A binder for this globin from Novosphingobium faces a mixed chemical problem. The site, formed mostly by helices, sets nonpolar side chains and an exposed tyrosine among numerous aspartates and glutamates. Covering the nonpolar surface brings a binder close to these carboxylates, which are costly to draw out of water unless they find new partners.

The target sequence: MADERLGLIERGLERAAEQLGDITPLVMAAFYARFPDARASFVHHASWHPERLEAEMVDNALYCAMTWFQRRSEIEIIFDQSVPHHQHTLKIPPEWYGGLIEATLDVLEPTVPVDAGEERAAWAALRAGLLDRIASNANV

The starting binder, a helical minibinder of 81 residues: MTIKELRKQLADLRRKFEEVEEEYADSDDEDILEALEDMEDKLEEIEELIDNPPDDSPSKDKVKFYLNIMKIRIKVLERRA

A model of the two together, with the target as the first chain:
Amino acid sequence: MADERLGLIERGLERAAEQLGDITPLVMAAFYARFPDARASFVHHASWHPERLEAEMVDNALYCAMTWFQRRSEIEIIFDQSVPHHQHTLKIPPEWYGGLIEATLDVLEPTVPVDAGEERAAWAALRAGLLDRIASNANV
Amino acid sequence: MTIKELRKQLADLRRKFEEVEEEYADSDDEDILEALEDMEDKLEEIEELIDNPPDDSPSKDKVKFYLNIMKIRIKVLERRA
């Protein structure tokens, strides 16, 4: 069927769970290394308990990864509505959205075996599609 | 996260999964039906990991991420319905 790449992504996530366990701390460490000011902002907005916010952000990144190939238009609508809203209402820079997606993929993609070329291509297409859509909405 | 919290998350996910299964009860989409069977199998595997954790594995972190993956799979199917 047309969603074989979704199956590859789902298999990759299960492999990552086996290898890495809970990825949220890994993703947030990678994200904060690029965007150190974001940590202070999230601690302030979450009343000094950012763990739930961090989990929600990683969950949203995973949701995007699991829906892009089958329901791309839904993700495009979410980005079209959420990125400008958060940028204007919550003062969240659009590059933090892209950075979080990038950090999530940076944690997951190294778990892909070297000989899994179709899966690696699916992750690359996913990365390119999501980041391009976020960049397209950054100036709205 | 405690074992009791993991069991509660699993129970909540099973309830939501059963609601999704009912929404697709009349579906003839083979890919969806196969996904539903795989998800049921995975929920059983997660329950087994909680009930009988391997001696030498940090199973709580793996279970937490497996539960999170399952939560998202359920959400995807809910929104397709």

The binder meets the site mainly through its third helix, with some help from its second. Each variant carries one mutation and is compared with the running best, initially the starting design. All structures and changes in binding described here come from computation, and none has been measured.

## Variant 1: position 79

Mutating arginine 79 to methionine gives a variant that is predicted to bind worse. Arg79, near the end of the binder's third helix, rests against the target's Tyr63, whereas the methionine variant cannot be placed reliably on the target. Methionine offers a long, flexible chain but no charged, hydrogen-bonding tip, which suggests that nonpolar contact alone is insufficient here.

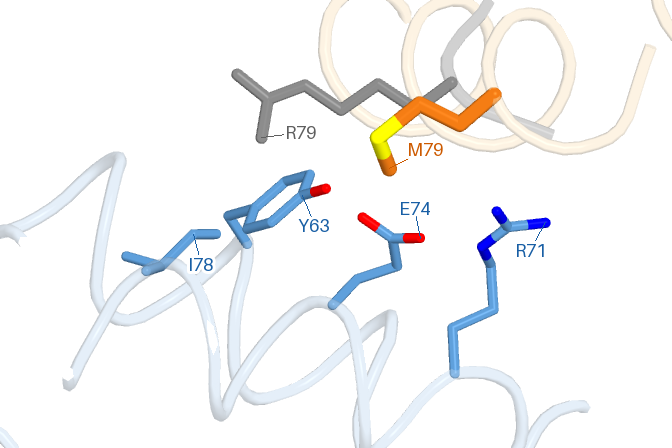
Arginine 79 to methionine near the target's Tyr63, Arg71 and Glu74, with the old side chain gray, the new one orange and target residues blue. Each close-up shows one of several predicted models, with close polar atoms joined by dashes; only those that persist from model to model count as bonds in the text.

## Variant 2: position 75

With lysine 75 changed to phenylalanine, the modelled interface deteriorates. The binder's Lys75 lies against the same target ring, Tyr63, from one helical turn earlier. Pairing aromatic rings is often favorable, but this variant has no well-defined binding mode. A rigid ring may fit less readily than a flexible lysine, and it also removes a positive charge facing an acidic target.

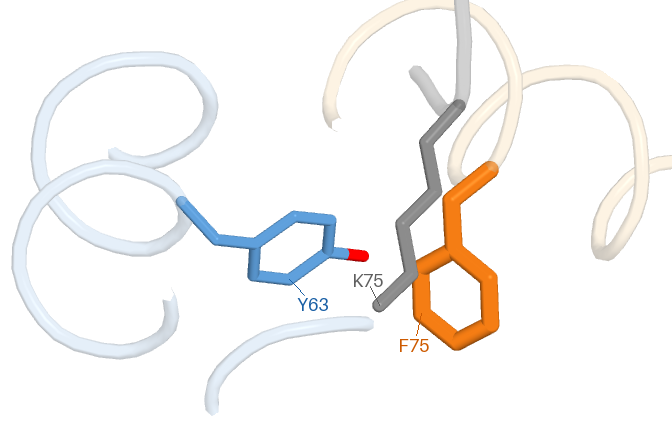
Lysine 75 to phenylalanine beside the target's Tyr63.

## Variant 3: position 68

The mutation of asparagine 68 to arginine is predicted to be roughly neutral. Asn68, midway along the third helix, hydrogen bonds to the target's Asp59. Arginine reaches farther, forming salt bridges with the target's Asp22 and Asp59 and hydrogen bonds to Thr24 and the backbone of Ala55. Meanwhile, the binder's Lys64 loses its packing against Asp22. That loss, or the cost of stripping water from charged groups, may offset the new bonds, and Asn68 stays.

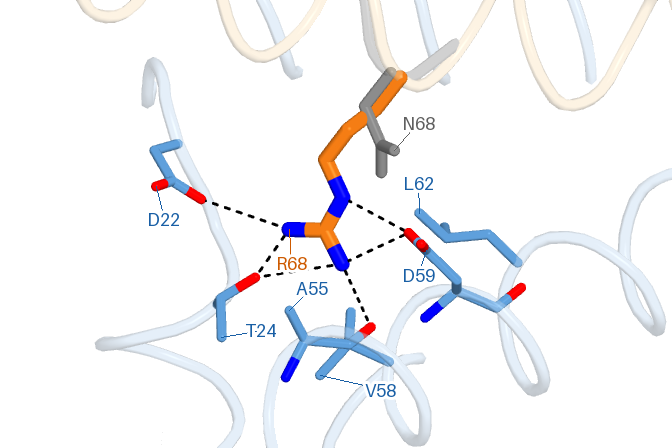
Arginine in place of asparagine 68, among the target's Asp22, Thr24, Ala55 and Asp59.

## Variant 4: position 42

Changing lysine 42 to leucine is predicted to be deleterious. From the binder's second helix, Lys42 forms a salt bridge with the target's Glu14. Leucine cannot supply that pairing, and the position of the mutated binder becomes uncertain. The binder's own Asp38 also lies close to Glu14, so the lysine probably helps to offset repulsion between the acids.

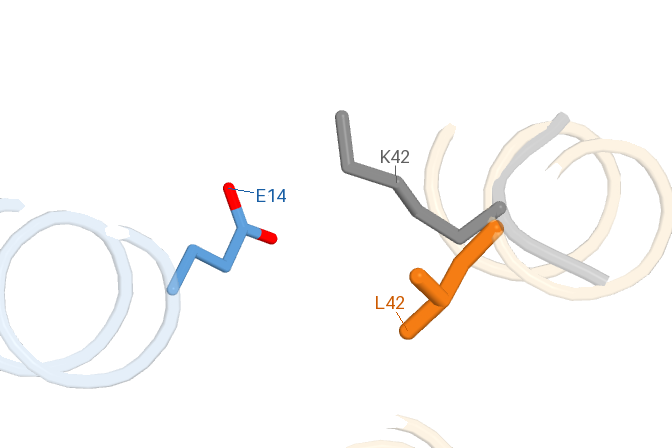
Lysine 42 to leucine near the target's Glu14, with the variant superimposed on the earlier design's pose.

## Variant 5: position 72

The modelled interface deteriorates on mutation of isoleucine 72 to phenylalanine. The binder's Ile72 sits at the center of the site, touching the target's Asp59, Leu62, Tyr63 and Met66. Phenylalanine is also hydrophobic, yet no convincing complex emerges with it. The likely difficulty is shape, since a broad, flat ring needs more room than a compact, branched chain.

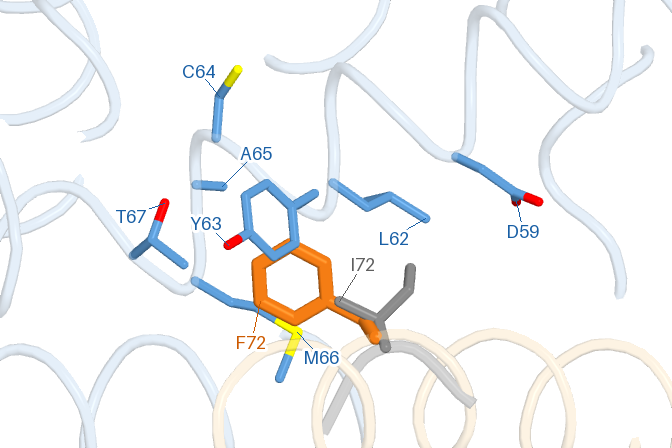
Isoleucine 72 to phenylalanine, overlaid on the earlier pose amid the target's Asp59, Leu62, Tyr63 and Met66.

## Variant 6: position 73

A variant with arginine 73 changed to methionine is predicted to bind worse. The binder's Arg73 serves both kinds of surface, lying against the target's Met66 while its tip forms a salt bridge with Glu10. Methionine could in principle preserve the nonpolar contact, but the model no longer settles on a dependable arrangement. The missing salt bridge is a plausible cause.

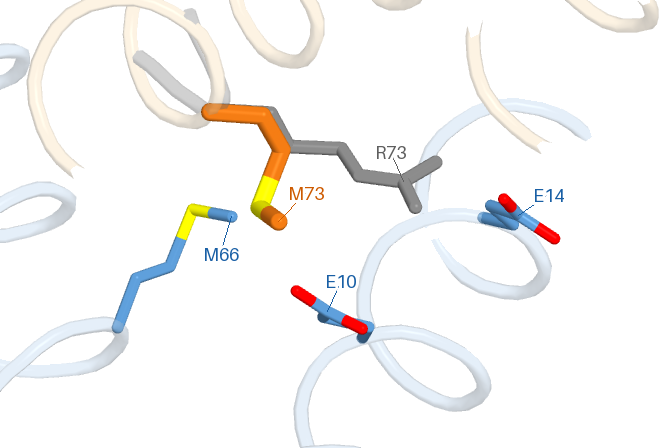
Arginine 73 to methionine, superimposed on the earlier pose near the target's Glu10, Glu14 and Met66.

## Variant 7: position 79

Mutating arginine 79 to leucine is predicted to be deleterious. The binder's arginine contacts the target's Tyr63, and with leucine the docking becomes unreliable, as it does with methionine. Since a branched and an unbranched hydrophobic chain fare alike, the position probably depends on arginine's reach or its polar guanidinium group.

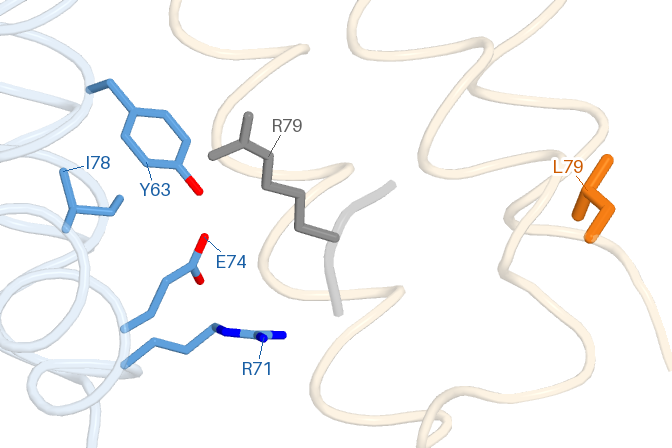
Arginine 79 to leucine, laid onto the earlier pose near the target's Tyr63, Arg71 and Glu74.

## Variant 8: position 68

When asparagine 68 is mutated to histidine, the binder is predicted to bind worse. Asparagine hydrogen bonds to the target's Asp59, but the histidine variant yields no trustworthy geometry to compare with it. Size alone is an unlikely explanation, because the larger arginine is tolerated. A stiff, mostly uncharged ring may be unable to point its hydrogen bond donor toward the carboxylate.

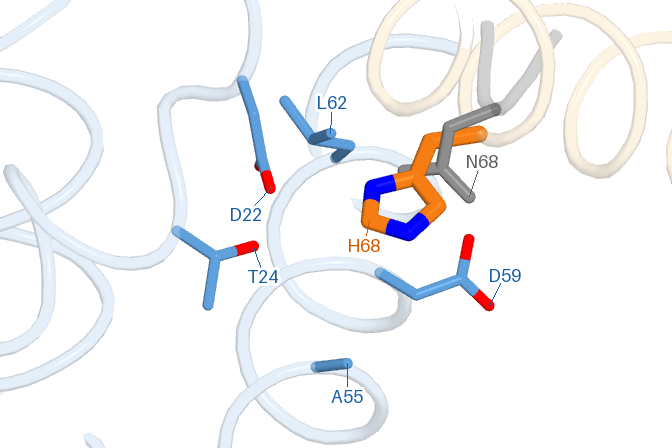
Asparagine 68 to histidine, with the target's Asp22, Thr24, Asp59 and Leu62.

## Variant 9: position 73

On changing arginine 73 to glutamine, the modelled interface deteriorates. The binder's arginine pairs with the target's Glu10 and touches Met66, while glutamine leaves the binding mode unresolved. Glutamine can donate hydrogen bonds, but it is shorter and neutral. Together with the methionine result, this points to a need for a long, positively charged side chain.

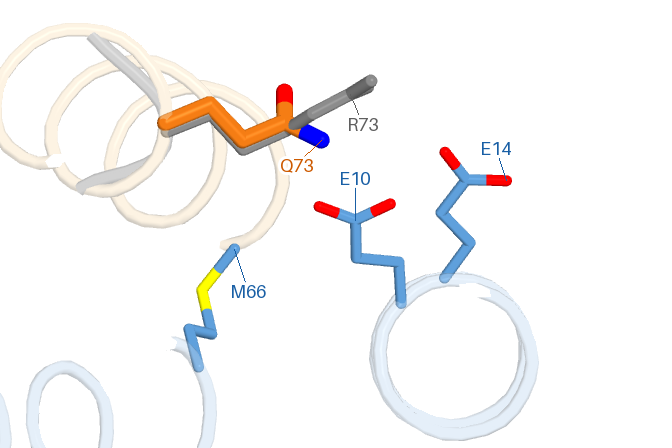
Arginine 73 to glutamine beside the target's Glu10 and Met66, overlaid on the earlier pose.

## Variant 10: position 64

The mutation of lysine 64 to alanine is predicted to be deleterious. Early in the binder's third helix, Lys64 lies along Asp22, in a loop of the target, and forms a salt bridge with it. Alanine favors helices but removes both the reach and the charge, and the variant finds no secure placement. Either loss could be responsible.

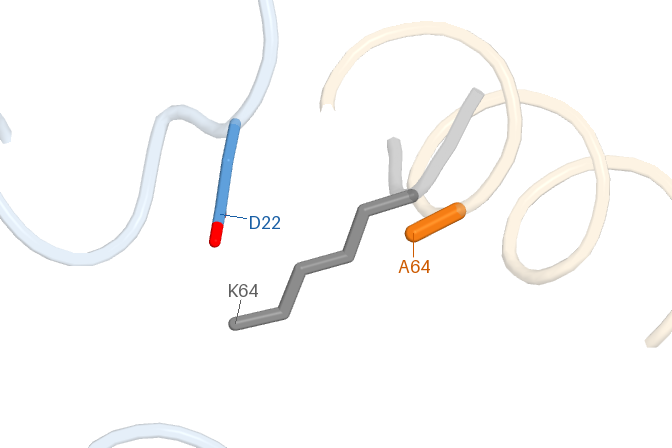
Lysine 64 to alanine opposite the target's Asp22.

## Variant 11: position 64

Changing lysine 64 to leucine gives a variant that is predicted to bind worse. Leucine retains much of the hydrocarbon bulk that lysine sets against the target's Asp22, yet the complex is again poorly defined. Neither alanine nor leucine can form the salt bridge, making charge the more likely requirement.

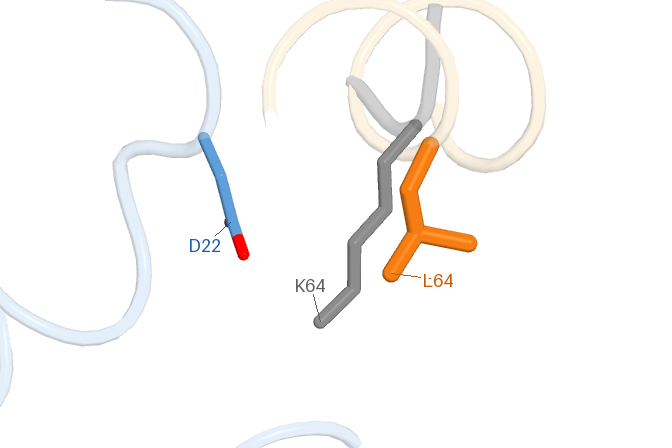
Lysine 64 to leucine near the target's Asp22, superimposed on the earlier pose.

## Variant 12: position 69

With isoleucine 69 mutated to proline, the modelled interface deteriorates. The binder's Ile69 makes a hydrophobic contact with the target's Leu13, and no credible docked structure is found for its replacement. Proline lacks the backbone amide hydrogen needed within a helix. It may therefore distort the main binding helix as well as give up the local contact.

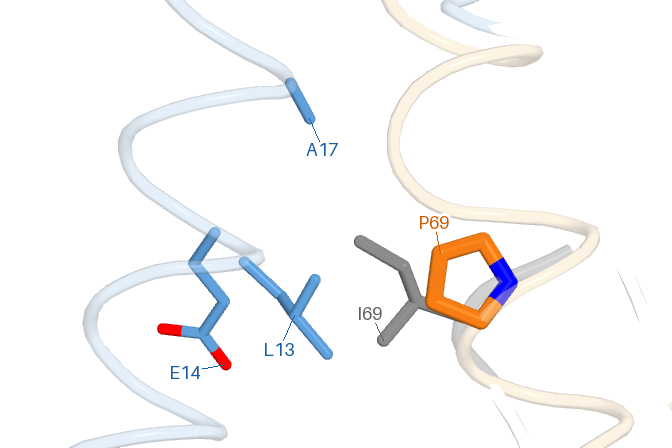
Isoleucine 69 to proline, laid onto the earlier pose beside the target's Leu13, Glu14 and Ala17.

## Variant 13: position 76

Mutating valine 76 to isoleucine is predicted to be beneficial. The binder's Val76 touches the target's Tyr63 and Thr67, and isoleucine keeps these contacts while reaching Met66. Farther away, the binder's Asp61 gains packing against the target's Asp22, as does the binder's Tyr66 against Glu18. The added methylene group appears to fill spare nonpolar space while preserving valine's branching. This variant becomes the running best, and Ile76 is carried forward.

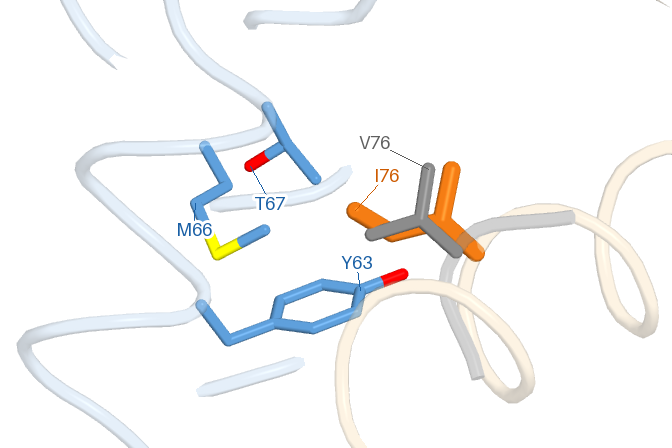
Valine 76 to isoleucine against the target's Tyr63, Met66 and Thr67.

## Variant 14: position 61

Changing aspartate 61 to glutamate is predicted to make little difference to binding. The binder's Asp61 touches the target's Gly21 and Asp22 and shares a backbone hydrogen bond with the latter, despite their like charges. Glutamate keeps the packing and relieves the close approach of the charges, but loses that bond. Elsewhere, the binder's Arg80 gains a hydrogen bond to the target's Gln70, while the binder's Tyr66 no longer nestles against Glu18. Gains and losses seem to cancel, and Asp61 is retained.

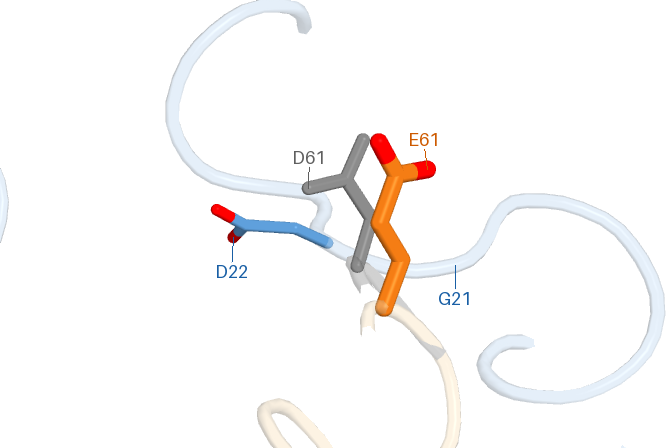
Aspartate 61 to glutamate beside the target's Gly21 and Asp22.

## Variant 15: position 75

A variant with lysine 75 changed to tyrosine is predicted to bind worse. The new ring contacts the target's Tyr63, as lysine does. However, the binder's Arg79 loses a hydrogen bond to Tyr63 that is present in the running best, and the backbone bond between the binder's Asp61 and the target's Asp22 disappears. As with phenylalanine, a bulky neutral ring seems a poor substitute for lysine, perhaps because it shifts the helix.

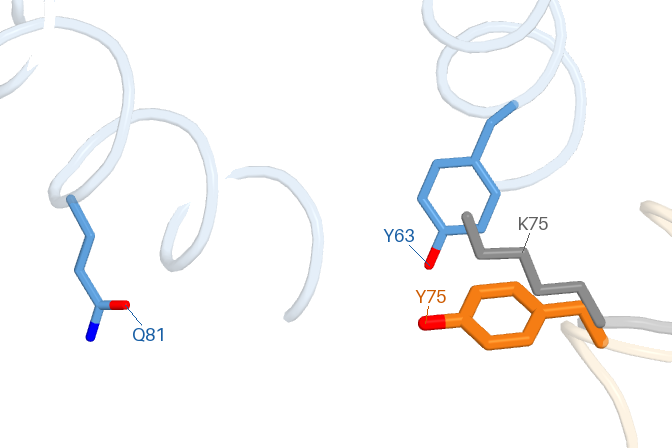
Lysine 75 to tyrosine, with the target's Tyr63 and Gln81.

## Variant 16: position 65

The modelled interface improves when phenylalanine 65 is mutated to glutamine. In the running best, the binder's Phe65 lies against the target's Ala16, Ala17, Gly21 and Ile23. Glutamine keeps Ala17 and Gly21, gives up Ala16 and Ile23, and touches Asp22. The binder's Tyr66 also loses its packing against the target's Glu18. These contacts do not readily explain the gain, although a slimmer, polar chain may suit the loop better than a ring. The variant, carrying Gln65 and Ile76, becomes the running best.

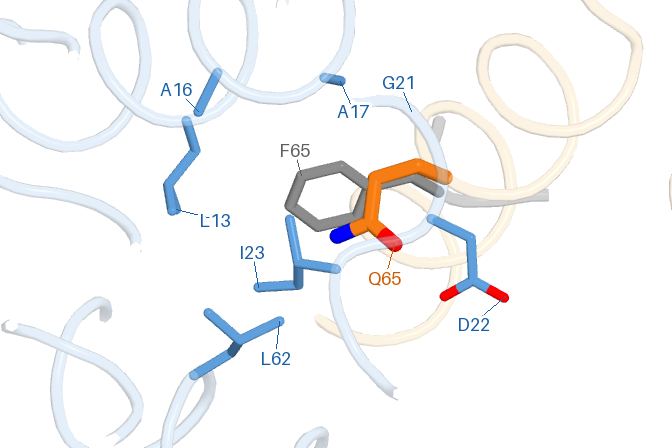
Phenylalanine 65 to glutamine among the target's Ala16, Ala17, Gly21, Asp22 and Ile23.

## Variant 17: position 61

With aspartate 61 changed to asparagine, the binder is predicted to bind far worse. Asp61 touches the target's Asp22 and hydrogen bonds to it backbone to backbone. A neutral amide might be expected to preserve this while removing the repulsion, yet the variant cannot be docked with any certainty. The contacts leave this unexplained. Because glutamate is tolerated in an earlier background, the negative charge may have another role, perhaps stabilizing the beginning of the binder's helix.

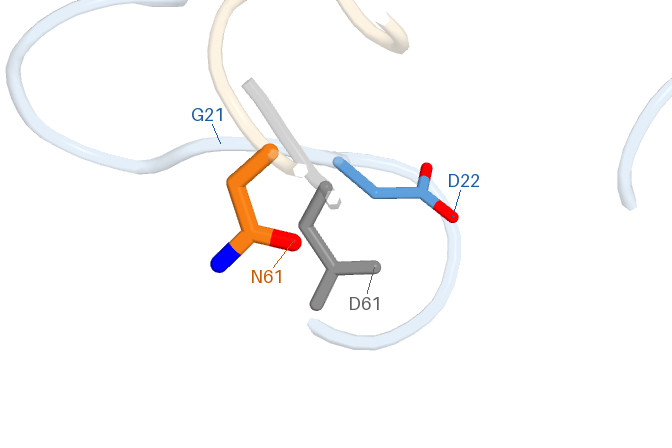
Aspartate 61 to asparagine near the target's Gly21 and Asp22, overlaid on the earlier pose.

## Variant 18: position 68

Mutating asparagine 68 to arginine, now alongside Gln65 and Ile76, is predicted to be beneficial. In place of asparagine's hydrogen bond to the target's Asp59, arginine again forms salt bridges with Asp22 and Asp59 and hydrogen bonds to Thr24 and the Ala55 backbone. This time it also lies against the target's Val58 and Leu62, and the binder's Lys64 keeps its packing on Asp22. In addition, the binder's Gln65 gains a hydrogen bond to the backbone of the target's Ile23, and the binder's Lys42 settles against Glu14.

The same mutation is about neutral in the starting design, so its predicted value depends on context. Removing the ring at nearby position 65 may let arginine sit more snugly, but no variant separates that effect from the influence of Ile76. Arg68 is carried forward.

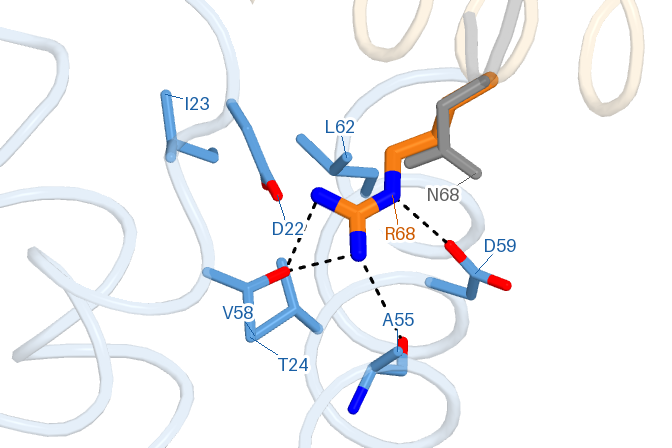
Asparagine 68 to arginine, surrounded by the target's Asp22, Thr24, Ala55, Val58, Asp59 and Leu62.

## What the target wants from a binder

The best design overall combines valine 76 to isoleucine, phenylalanine 65 to glutamine and asparagine 68 to arginine. It is predicted to bind far better than the starting design, and its interface is modelled with confidence.

Its sequence: MTIKELRKQLADLRRKFEEVEEEYADSDDEDILEALEDMEDKLEEIEELIDNPPDDSPSKDKVKQYLRIMKIRIKILERRA

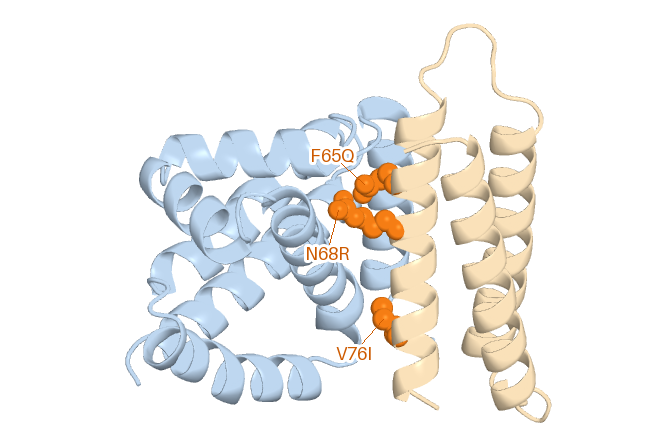
The final complex, with the target pale blue, the binder pale orange and the side chains that differ from the start shown as orange spheres.

The predictions favor a helix with branched aliphatic side chains at its center: isoleucines at binder positions 69, 72 and 76 cover the target's Leu13, Leu62, Tyr63 and Met66. Around them, they favor long, positive side chains that meet the target's acids, with Lys42 at Glu14, Lys64 at Asp22, Arg73 at Glu10, and Arg68 spanning Asp22 and Asp59 when Gln65 and Ile76 are present. The binder's Lys62 and Lys71 follow the same pattern, although neither is tested. Beside the target's Tyr63, the models prefer Lys75 and Arg79, and beside its loop at Gly21 and Asp22, they prefer glutamine at binder position 65 and an acid at 61.

The predictions disfavor rings at binder positions 68, 72 and 75, proline within the binding helix, and neutral replacements for the charged residues at 42, 61, 64, 73 and 79. Added hydrophobic bulk is favored only as a small extension at position 76, where the target appears to have room for it.